The target is a bacterial protein annotated as a peroxiredoxin, a family of enzymes that reduce peroxides.

Target sequence: MSEKLSIVLFSGTVDKLMAASVLASGAAAMQKEVTIFATFYGLFALRKGDWKQNRRVSKDFEEYGAQFLQAMEAKKAPSWLETLQTAIDIGNVKVKACGLTMDLLSIKLEDLEPIVSEIVGVAHFIEEASDGQIIFL

Its binding site was largely helical. One part ran from Ser25 to Gln31 and the other from Lys75 to Gly91, where a short loop of Lys76, Ala77 and Pro78 led into a helix bearing Glu82, Thr83, Thr86 and Ile90. The starting design, a minibinder of 81 residues, faced this surface mainly with its first two helices.

Starting sequence: RSPRQAPINFAKKALRKAKTPGVIWLALEFLQDVSFTPDDPDADEVFRLLVEKAEYADNLPEMLESFLGEDAVEAFRRVAQ

Structure prediction before any mutation:
């Protein structure tokens, strides 16, 4: 029986985006159904083109942020976006945007990266997530 | 479905679609997680895919050694000749 993993992506820092992408990819590889619910700063980070300039790192990682990004480039590791796009392409992964956040920030679906497939409310997300695990990032 | 076979199948799907070093990197990581070797039943297909996609990763032998070891590099080169 397939299990479900639901990820609340609240943070818009590169380290958190990478964590969400790695978790989604790993879960998809194990044939799980994955939903990423992008809300607040997580949704903000999914605006078209933001990934190109995003150098935000979590406060706990601030001291090492440049080293982290440099190491990824040197080892030719995939970006968080490439990792996530691959998981969407070959696994059961969907990215959904929080309607409340879109209203608050005046963001339309066309302003978001194409990986965002649907706009949903929190109640709908909770209902979908009820049979699986939820991770907050 | 086997816990080991699922990541192998996922890696093969990734390799079939690969057009960048990053996607190849991801596939190799999944194969590493299950200790994939040239003796595996899927090895022939995996190494054929790697040779087919080698144009997308100049550093493919280095990646292969790093993720799967020298035996994998030898198997890759054997298929490539």
């Amino acid at each position: 029986m397939s299990e479900k993993l639901s990820i609340v992506l609240f943070s818009g820092t590169v380290d958190k985006l990478m964590a969400a992408s790695v978790l989604a990819s790993g879960a998809a590889a194990m044939q799980k159904e994955v939903t990423i619910f992008a809300t607040f700063y997580g949704l903000f980070a999914l605006r078209k083109g933001d990934w190109k300039q995003n150098r935000r790192v979590s406060k706990d990682f601030e001291e090492y942020g440049a080293q982290f990004l440099q190491a990824m480039e040197a080892k030719k590791a995939p970006s968080w976006l490439e990792t996530l796009q691959t998981a969407i392409d070959i696994g059961n992964v969907k990215v959904k945007a929080c309607g409340l956040t879109m209203d608050l920030l005046s963001i339309k679906l066309e302003d978001l990266e194409p990986i965002v497939s649907e706009i949903v409310g929190v109640a709908h997300f909770i209902e979908e997530a009820s049979d699986g695990q939820i991770i907050f990032l | 479905r086997s816990p080991r076979q699922a990541p192998i199948n996922f890696a093969k799907k990734a390799l079939r679609k690969a057009k960048t070093p990053g996607v190849i990197w991801l596939a190799l990581e999944f194969l590493q997680d299950v200790s994939f070797t040239p003796d595996d039943p899927d090895a022939d297909e995996v190494f054929r895919l790697l040779v087919e996609k080698a144009e997308y990763a100049d550093n493919l032998p280095e990646m292969l050694e790093s993720f799967l070891g020298e035996d994998a590099v030898e198997a890759f080169r054997r298929v490539a000749q």

All structures and effects on binding described here came from computer prediction, not from experiment. Each variant was compared with the template, meaning the best design up to that point. Mutations always refer to the binder.

## Variant 1: F10I

Phe10, in the binder's first helix, packed against the target's Ala28, Ala29 and Ile90. The mutation F10I was predicted to be severely damaging, and the starting design remained the template. No reliable bound arrangement emerged. Isoleucine is also hydrophobic, but it is shorter and branches near the backbone, so it probably could not span this patch as the flat ring did.

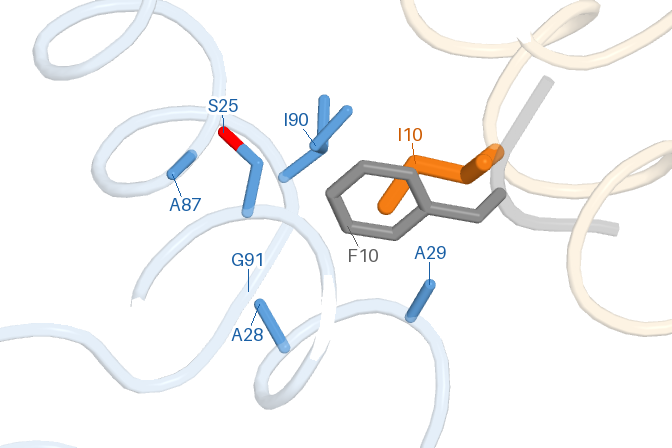
F10I is shown near the target's Ala28, Ala29 and Ile90, with the old side chain in gray, the new one in orange and target residues in blue. These views use one predicted model apiece and draw its polar contacts as dashes; the text follows the consensus of the predictions, so the two can differ.

## Variant 2: L26H

L26H replaced a leucine in the second helix that lay against the target's Pro78, Thr83 and Thr86. The variant ranked far worse and was discarded. His26 still touched Pro78 and formed a hydrogen bond to Thr83, but it lost Thr86, and the binder's Val23 left the target's Glu82. The new bond apparently could not make up for the leucine's nonpolar fit.

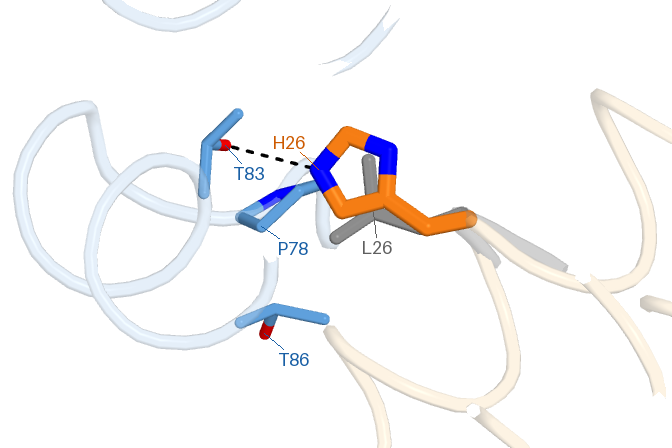
L26H is shown with the target's Pro78, Thr83 and Thr86.

## Variant 3: R1W

Arg1, at the binder's amino terminus, only grazed the target's Met30 and Gln31. R1W was predicted to be tolerated, with no gain to justify a new template. The tryptophan packed against the target's Met1, Met30 and Gln31 and hydrogen-bonded to Gln31. Such contacts may be worth little at a mobile chain end.

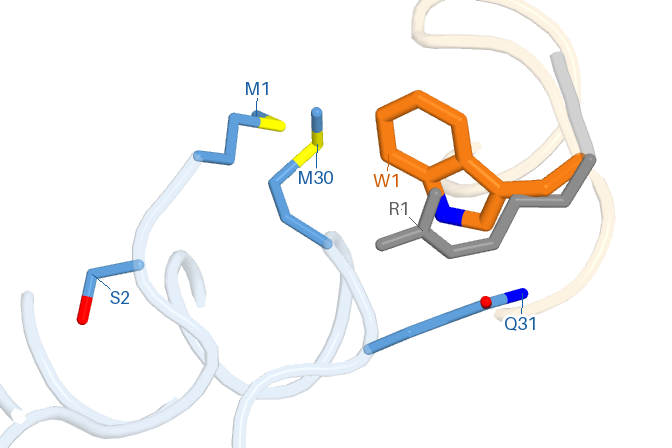
R1W is shown beside the target's Met1, Met30 and Gln31.

## Variant 4: W25Y

W25Y altered a second-helix tryptophan that rested on the target's Ala77 and Pro78. This variant ranked better and became the template. Tyr25 kept both contacts, while the binder's Pro21 gained one with the target's Lys76. Aromatic rings stack well on proline, and the smaller ring may have let the helix settle closer to this loop.

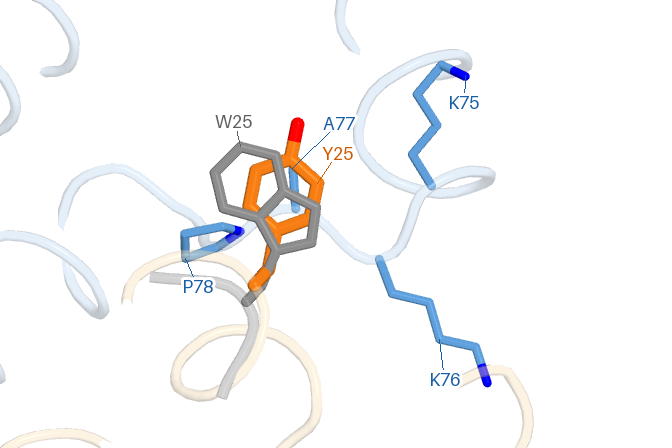
W25Y is shown with the target's Lys75 to Pro78.

## Variant 5: R1Y and L26H

R1Y and L26H were introduced together. In the new template, Arg1 had no consistent partner and Leu26 packed against the target's Thr86. The pair was predicted to be highly damaging and was dropped. Tyr1 touched the target's Gln31, while His26 hydrogen-bonded to its Ser25 and contacted Thr83 and Thr86. Since L26H alone had already fared badly, it was the likelier cause, again despite a new hydrogen bond.

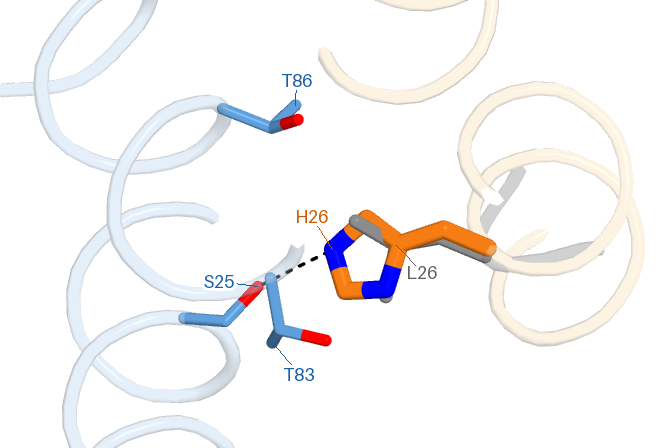
L26H is shown with the target's Ser25, Thr83 and Thr86.

## Variant 6: P7L and A14S

P7L and A14S both lay in the first helix, where Pro7 packed on the target's Met30 and Ala14 lightly brushed its Thr86 and Ile90. The combination ranked much worse, so the template stood. Both new residues kept those contacts, but the binder's Ala6 lost the target's Gln31 and the binder's Pro3 gained Met30. The amino-terminal end may have shifted, or serine may have weakened the helix; neither mutation could be blamed alone.

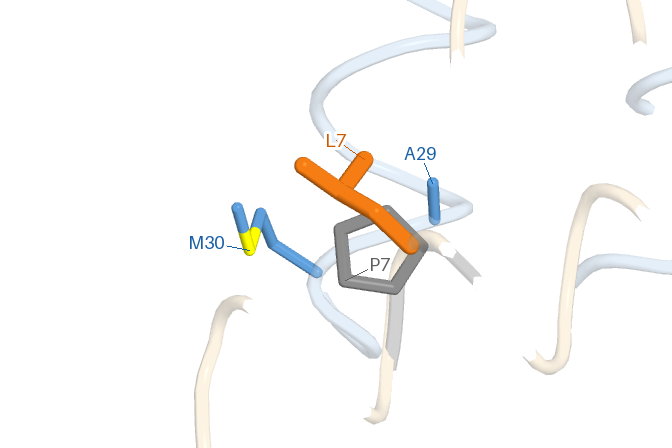
P7L is shown next to the target's Ala29 and Met30.

## Variant 7: G22S

G22S added a side chain early in the second helix, where Gly22 made only slight contact with the target's Lys76, Ala77, Pro78 and Glu82. The predicted damage was large, and glycine was retained. Ser22 packed against Pro78 and Glu82 and hydrogen-bonded to the latter. However, the binder's Thr20 lost its own bond to Glu82, and its Ala6 and Pro21 lost the target's Gln31 and Lys76. Even a small side chain seems to have crowded this close approach.

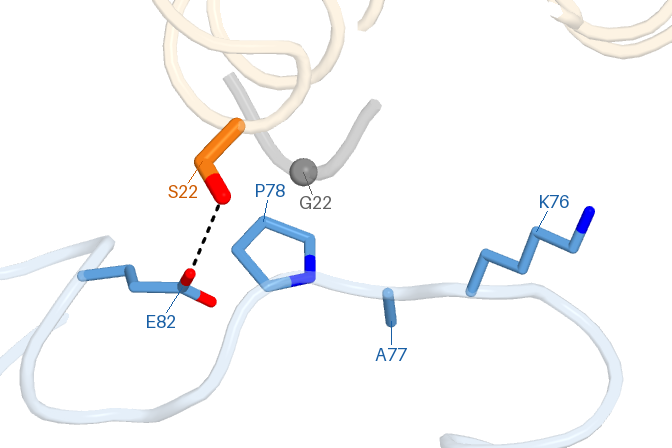
G22S is shown among the target's Lys76, Ala77, Pro78 and Glu82.

## Variant 8: M63Q

Met63, in the fourth helix, scarcely reached the target's Lys75. M63Q ranked far below the template and was rejected. Gln63 had no lasting target contact, and the binder's Pro21 lost the target's Lys76. These small changes hardly explained the result; the methionine may have supported the binder's own hydrophobic packing.

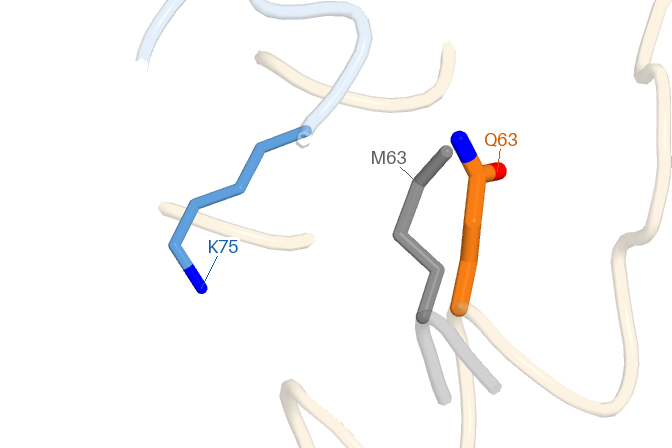
M63Q is shown near the target's Lys75.

## Variant 9: F10I and K13A

This variant combined F10I with K13A. Phe10 covered the target's Ala28, Ala29 and Ile90, and Lys13, one turn along the helix, also leaned on Ile90. Predicted to be very damaging, the pair was not kept. Once more, the binder could not be placed with confidence. F10I had done that by itself, so the effect of K13A remained unknown.

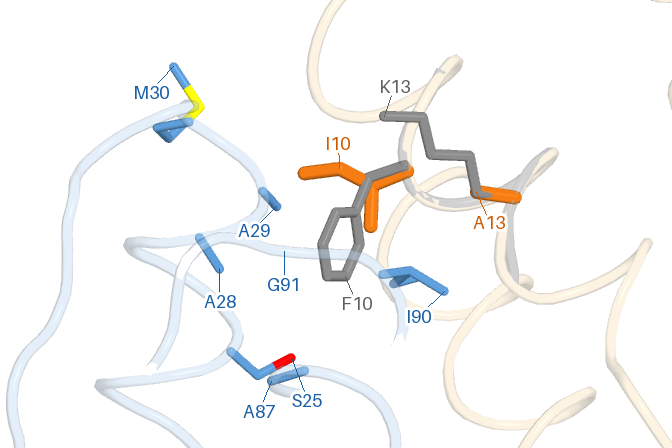
F10I and K13A are shown with the variant laid onto the template's pose, near the target's Ala28, Ala29 and Ile90.

## Variant 10: D44E

D44E lengthened an acidic side chain in the third helix that had no regular contact with the target. The ranking was essentially unchanged, as was the template. Glu44 likewise found no partner, as might be expected of a conservative mutation away from the interface.

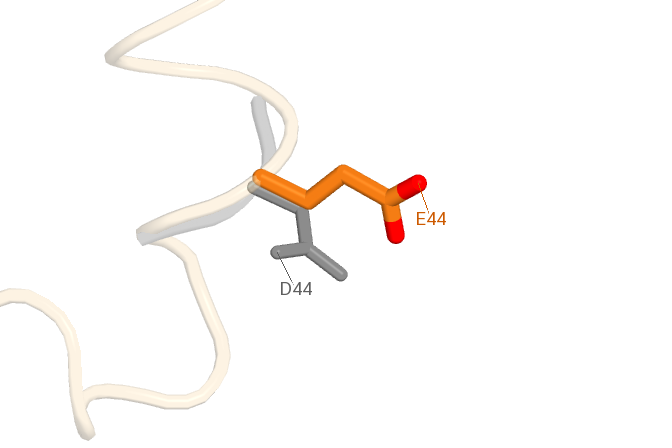
D44E is shown with no target residue close enough to be drawn.

## Variant 11: P7I

P7I replaced the proline that rested on the target's Met30. It was predicted to be tolerated but was not adopted. Ile7 made the same contact, suggesting that another nonpolar side chain could do the job. This made A14S more suspect in variant 6, although leucine and isoleucine need not behave alike.

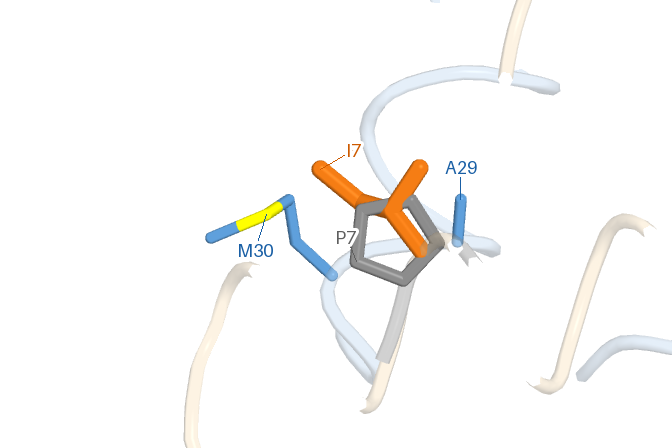
P7I is shown with the target's Ala29 and Met30.

## Variant 12: P3N and A14P

P3N changed a loop residue that just reached the target's Met30, and A14P a helical residue at the edge of its Thr86 and Ile90. Together they ranked far worse and were abandoned. The prediction gave no dependable complex. Proline lacks the backbone amide hydrogen needed in mid-helix, so A14P plausibly distorted the helix bearing Phe10, though P3N may have contributed.

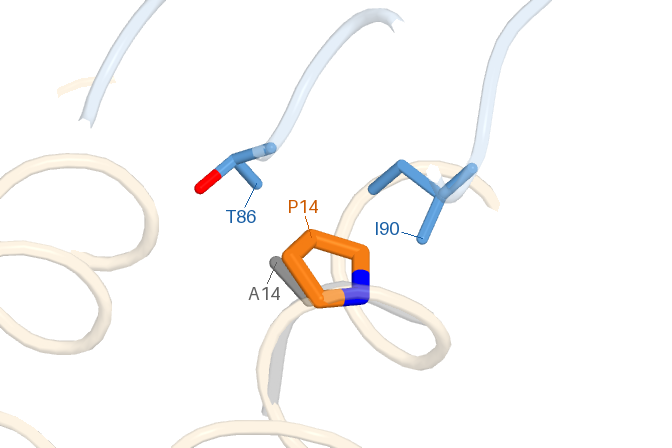
A14P is shown with the variant laid onto the template's pose, beside the target's Thr86 and Ile90.

## Variant 13: R1K

R1K exchanged one basic residue for another at the terminus, where Arg1 had no stable hold on the target. The variant ranked about level with the template, which stayed in place. Lys1 was equally unengaged, consistent with an exposed, permissive position.

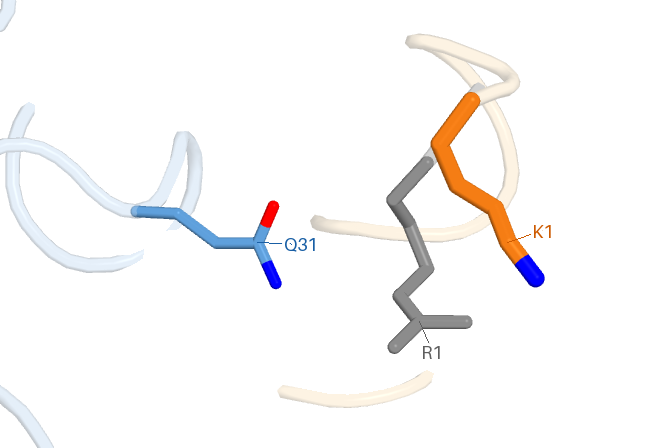
R1K is shown near the target's Gln31.

## Variant 14: F30H

Phe30, in the second helix, packed against the target's Ser25, Gly26 and Ala29. F30H was predicted to be advantageous and joined W25Y in the template. His30 traded that packing for a hydrogen bond to Ser25, and the binder's Leu26 regained contact with the target's Thr83. A smaller, polar ring probably suited the serine hydroxyl and allowed the neighboring leucine to seat more fully.

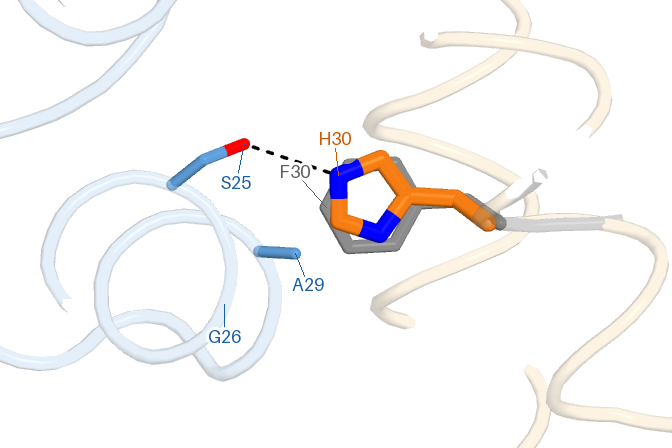
F30H is shown with the target's Ser25, Gly26 and Ala29.

## Variant 15: P7I

P7I was next made in the His30 template, where Pro7 still touched the target's Met30. It ranked neither better nor worse and was left out. Ile7 now reached the target's Ala29 as well as Met30, while the binder's Asn59 lost the target's Lys76. The gain and loss may have cancelled, or both may have been minor.

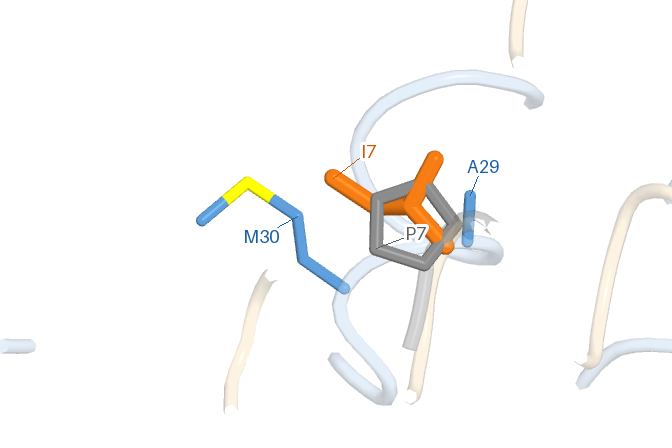
P7I is shown against the target's Ala29 and Met30.

## Variant 16: P7I and E74R

Here P7I, facing the target's Met30, was paired with E74R, a charge reversal at a fifth-helix position with no persistent target contact. The pair was predicted to be tolerated, leaving the template as it was. The contact changes matched those of P7I alone, and Arg74 did not engage the target, so the charge there appeared to matter little.

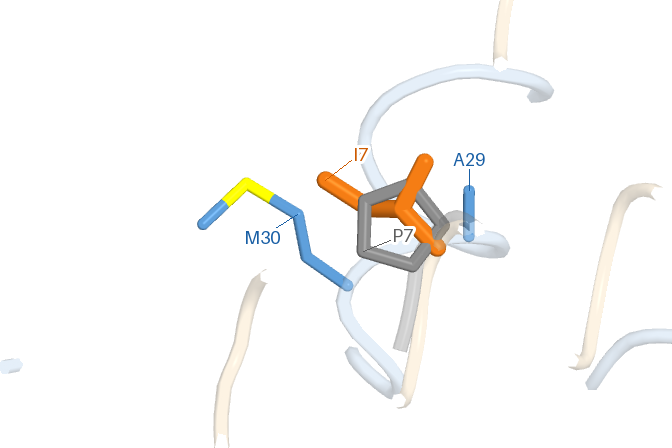
P7I is shown alongside the target's Ala29 and Met30.

## Variant 17: R1S and K17I

R1S and K17I removed two positive charges. Arg1 was in faint contact with the target's Gln31, and Lys17, in the first helix, lay against its Ile90. The variant ranked better, and both mutations entered the template. Ser1 formed a backbone hydrogen bond to Gln31 and Ile17 packed on Ile90, although the binder's Asp58 lost a salt bridge to the target's Lys76. Isoleucine offers a natural hydrophobic partner for Ile90, and the earlier indifference of position 1 pointed toward K17I, but neither mutation was tested alone.

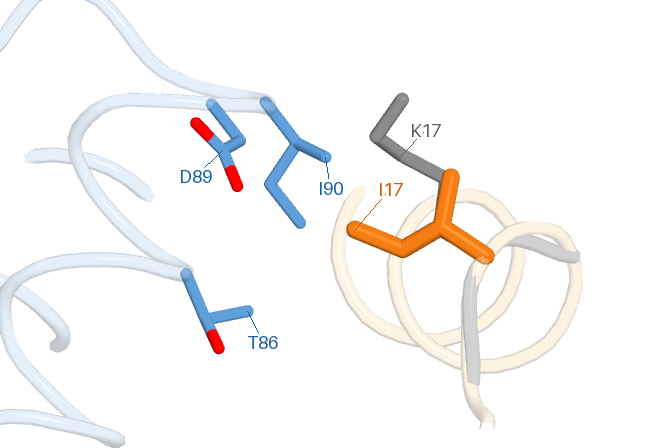
K17I is shown with the target's Thr86, Asp89 and Ile90.

## The resulting design

The best design was variant 17, carrying R1S, K17I, W25Y and F30H. It ranked far better than the starting design, and its interface was predicted with confidence.

Final sequence: SSPRQAPINFAKKALRIAKTPGVIYLALEHLQDVSFTPDDPDADEVFRLLVEKAEYADNLPEMLESFLGEDAVEAFRRVAQ

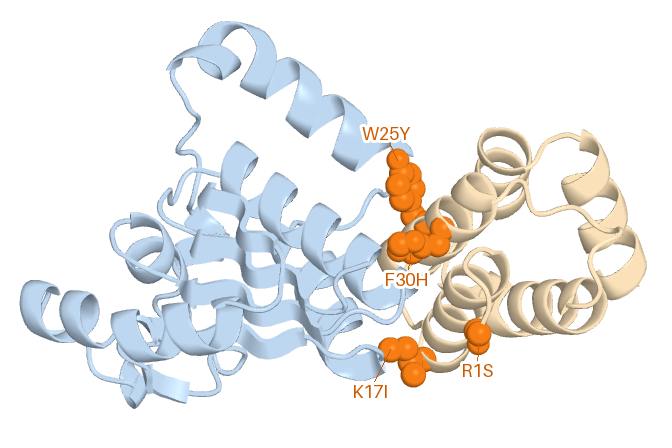
The whole final complex is shown with the target in pale blue, the binder in pale orange and the side chains that differ from the start as orange spheres.

## What the target wants from a binder

The predictions favored a hydrophobic first helix face, with phenylalanine at binder position 10 spanning the target's Ala28, Ala29 and Ile90. The binder's Lys13 and Ile17 also covered Ile90, while proline or isoleucine at position 7 served equally against the target's Met30.

In and just before the second helix, they favored tyrosine at position 25 against the target's Ala77 and Pro78, leucine at 26 against its Thr83 and Thr86, and histidine at 30 to bond with its Ser25. Glycine at 22 appeared to leave room for the binder's Thr20 to bond with the target's Glu82.

The predictions argued against isoleucine at position 10, histidine at 26, serine at 22 and glutamine at 63. Alanine was the safer choice at 14, although its replacements were tested only in pairs. The substitutions tried at 44 and 74, and those made singly at 1, changed little. Added hydrogen bonds accompanied gains, losses and ties alike, so the modelled interface seemed to reward them only where the surrounding fit was preserved.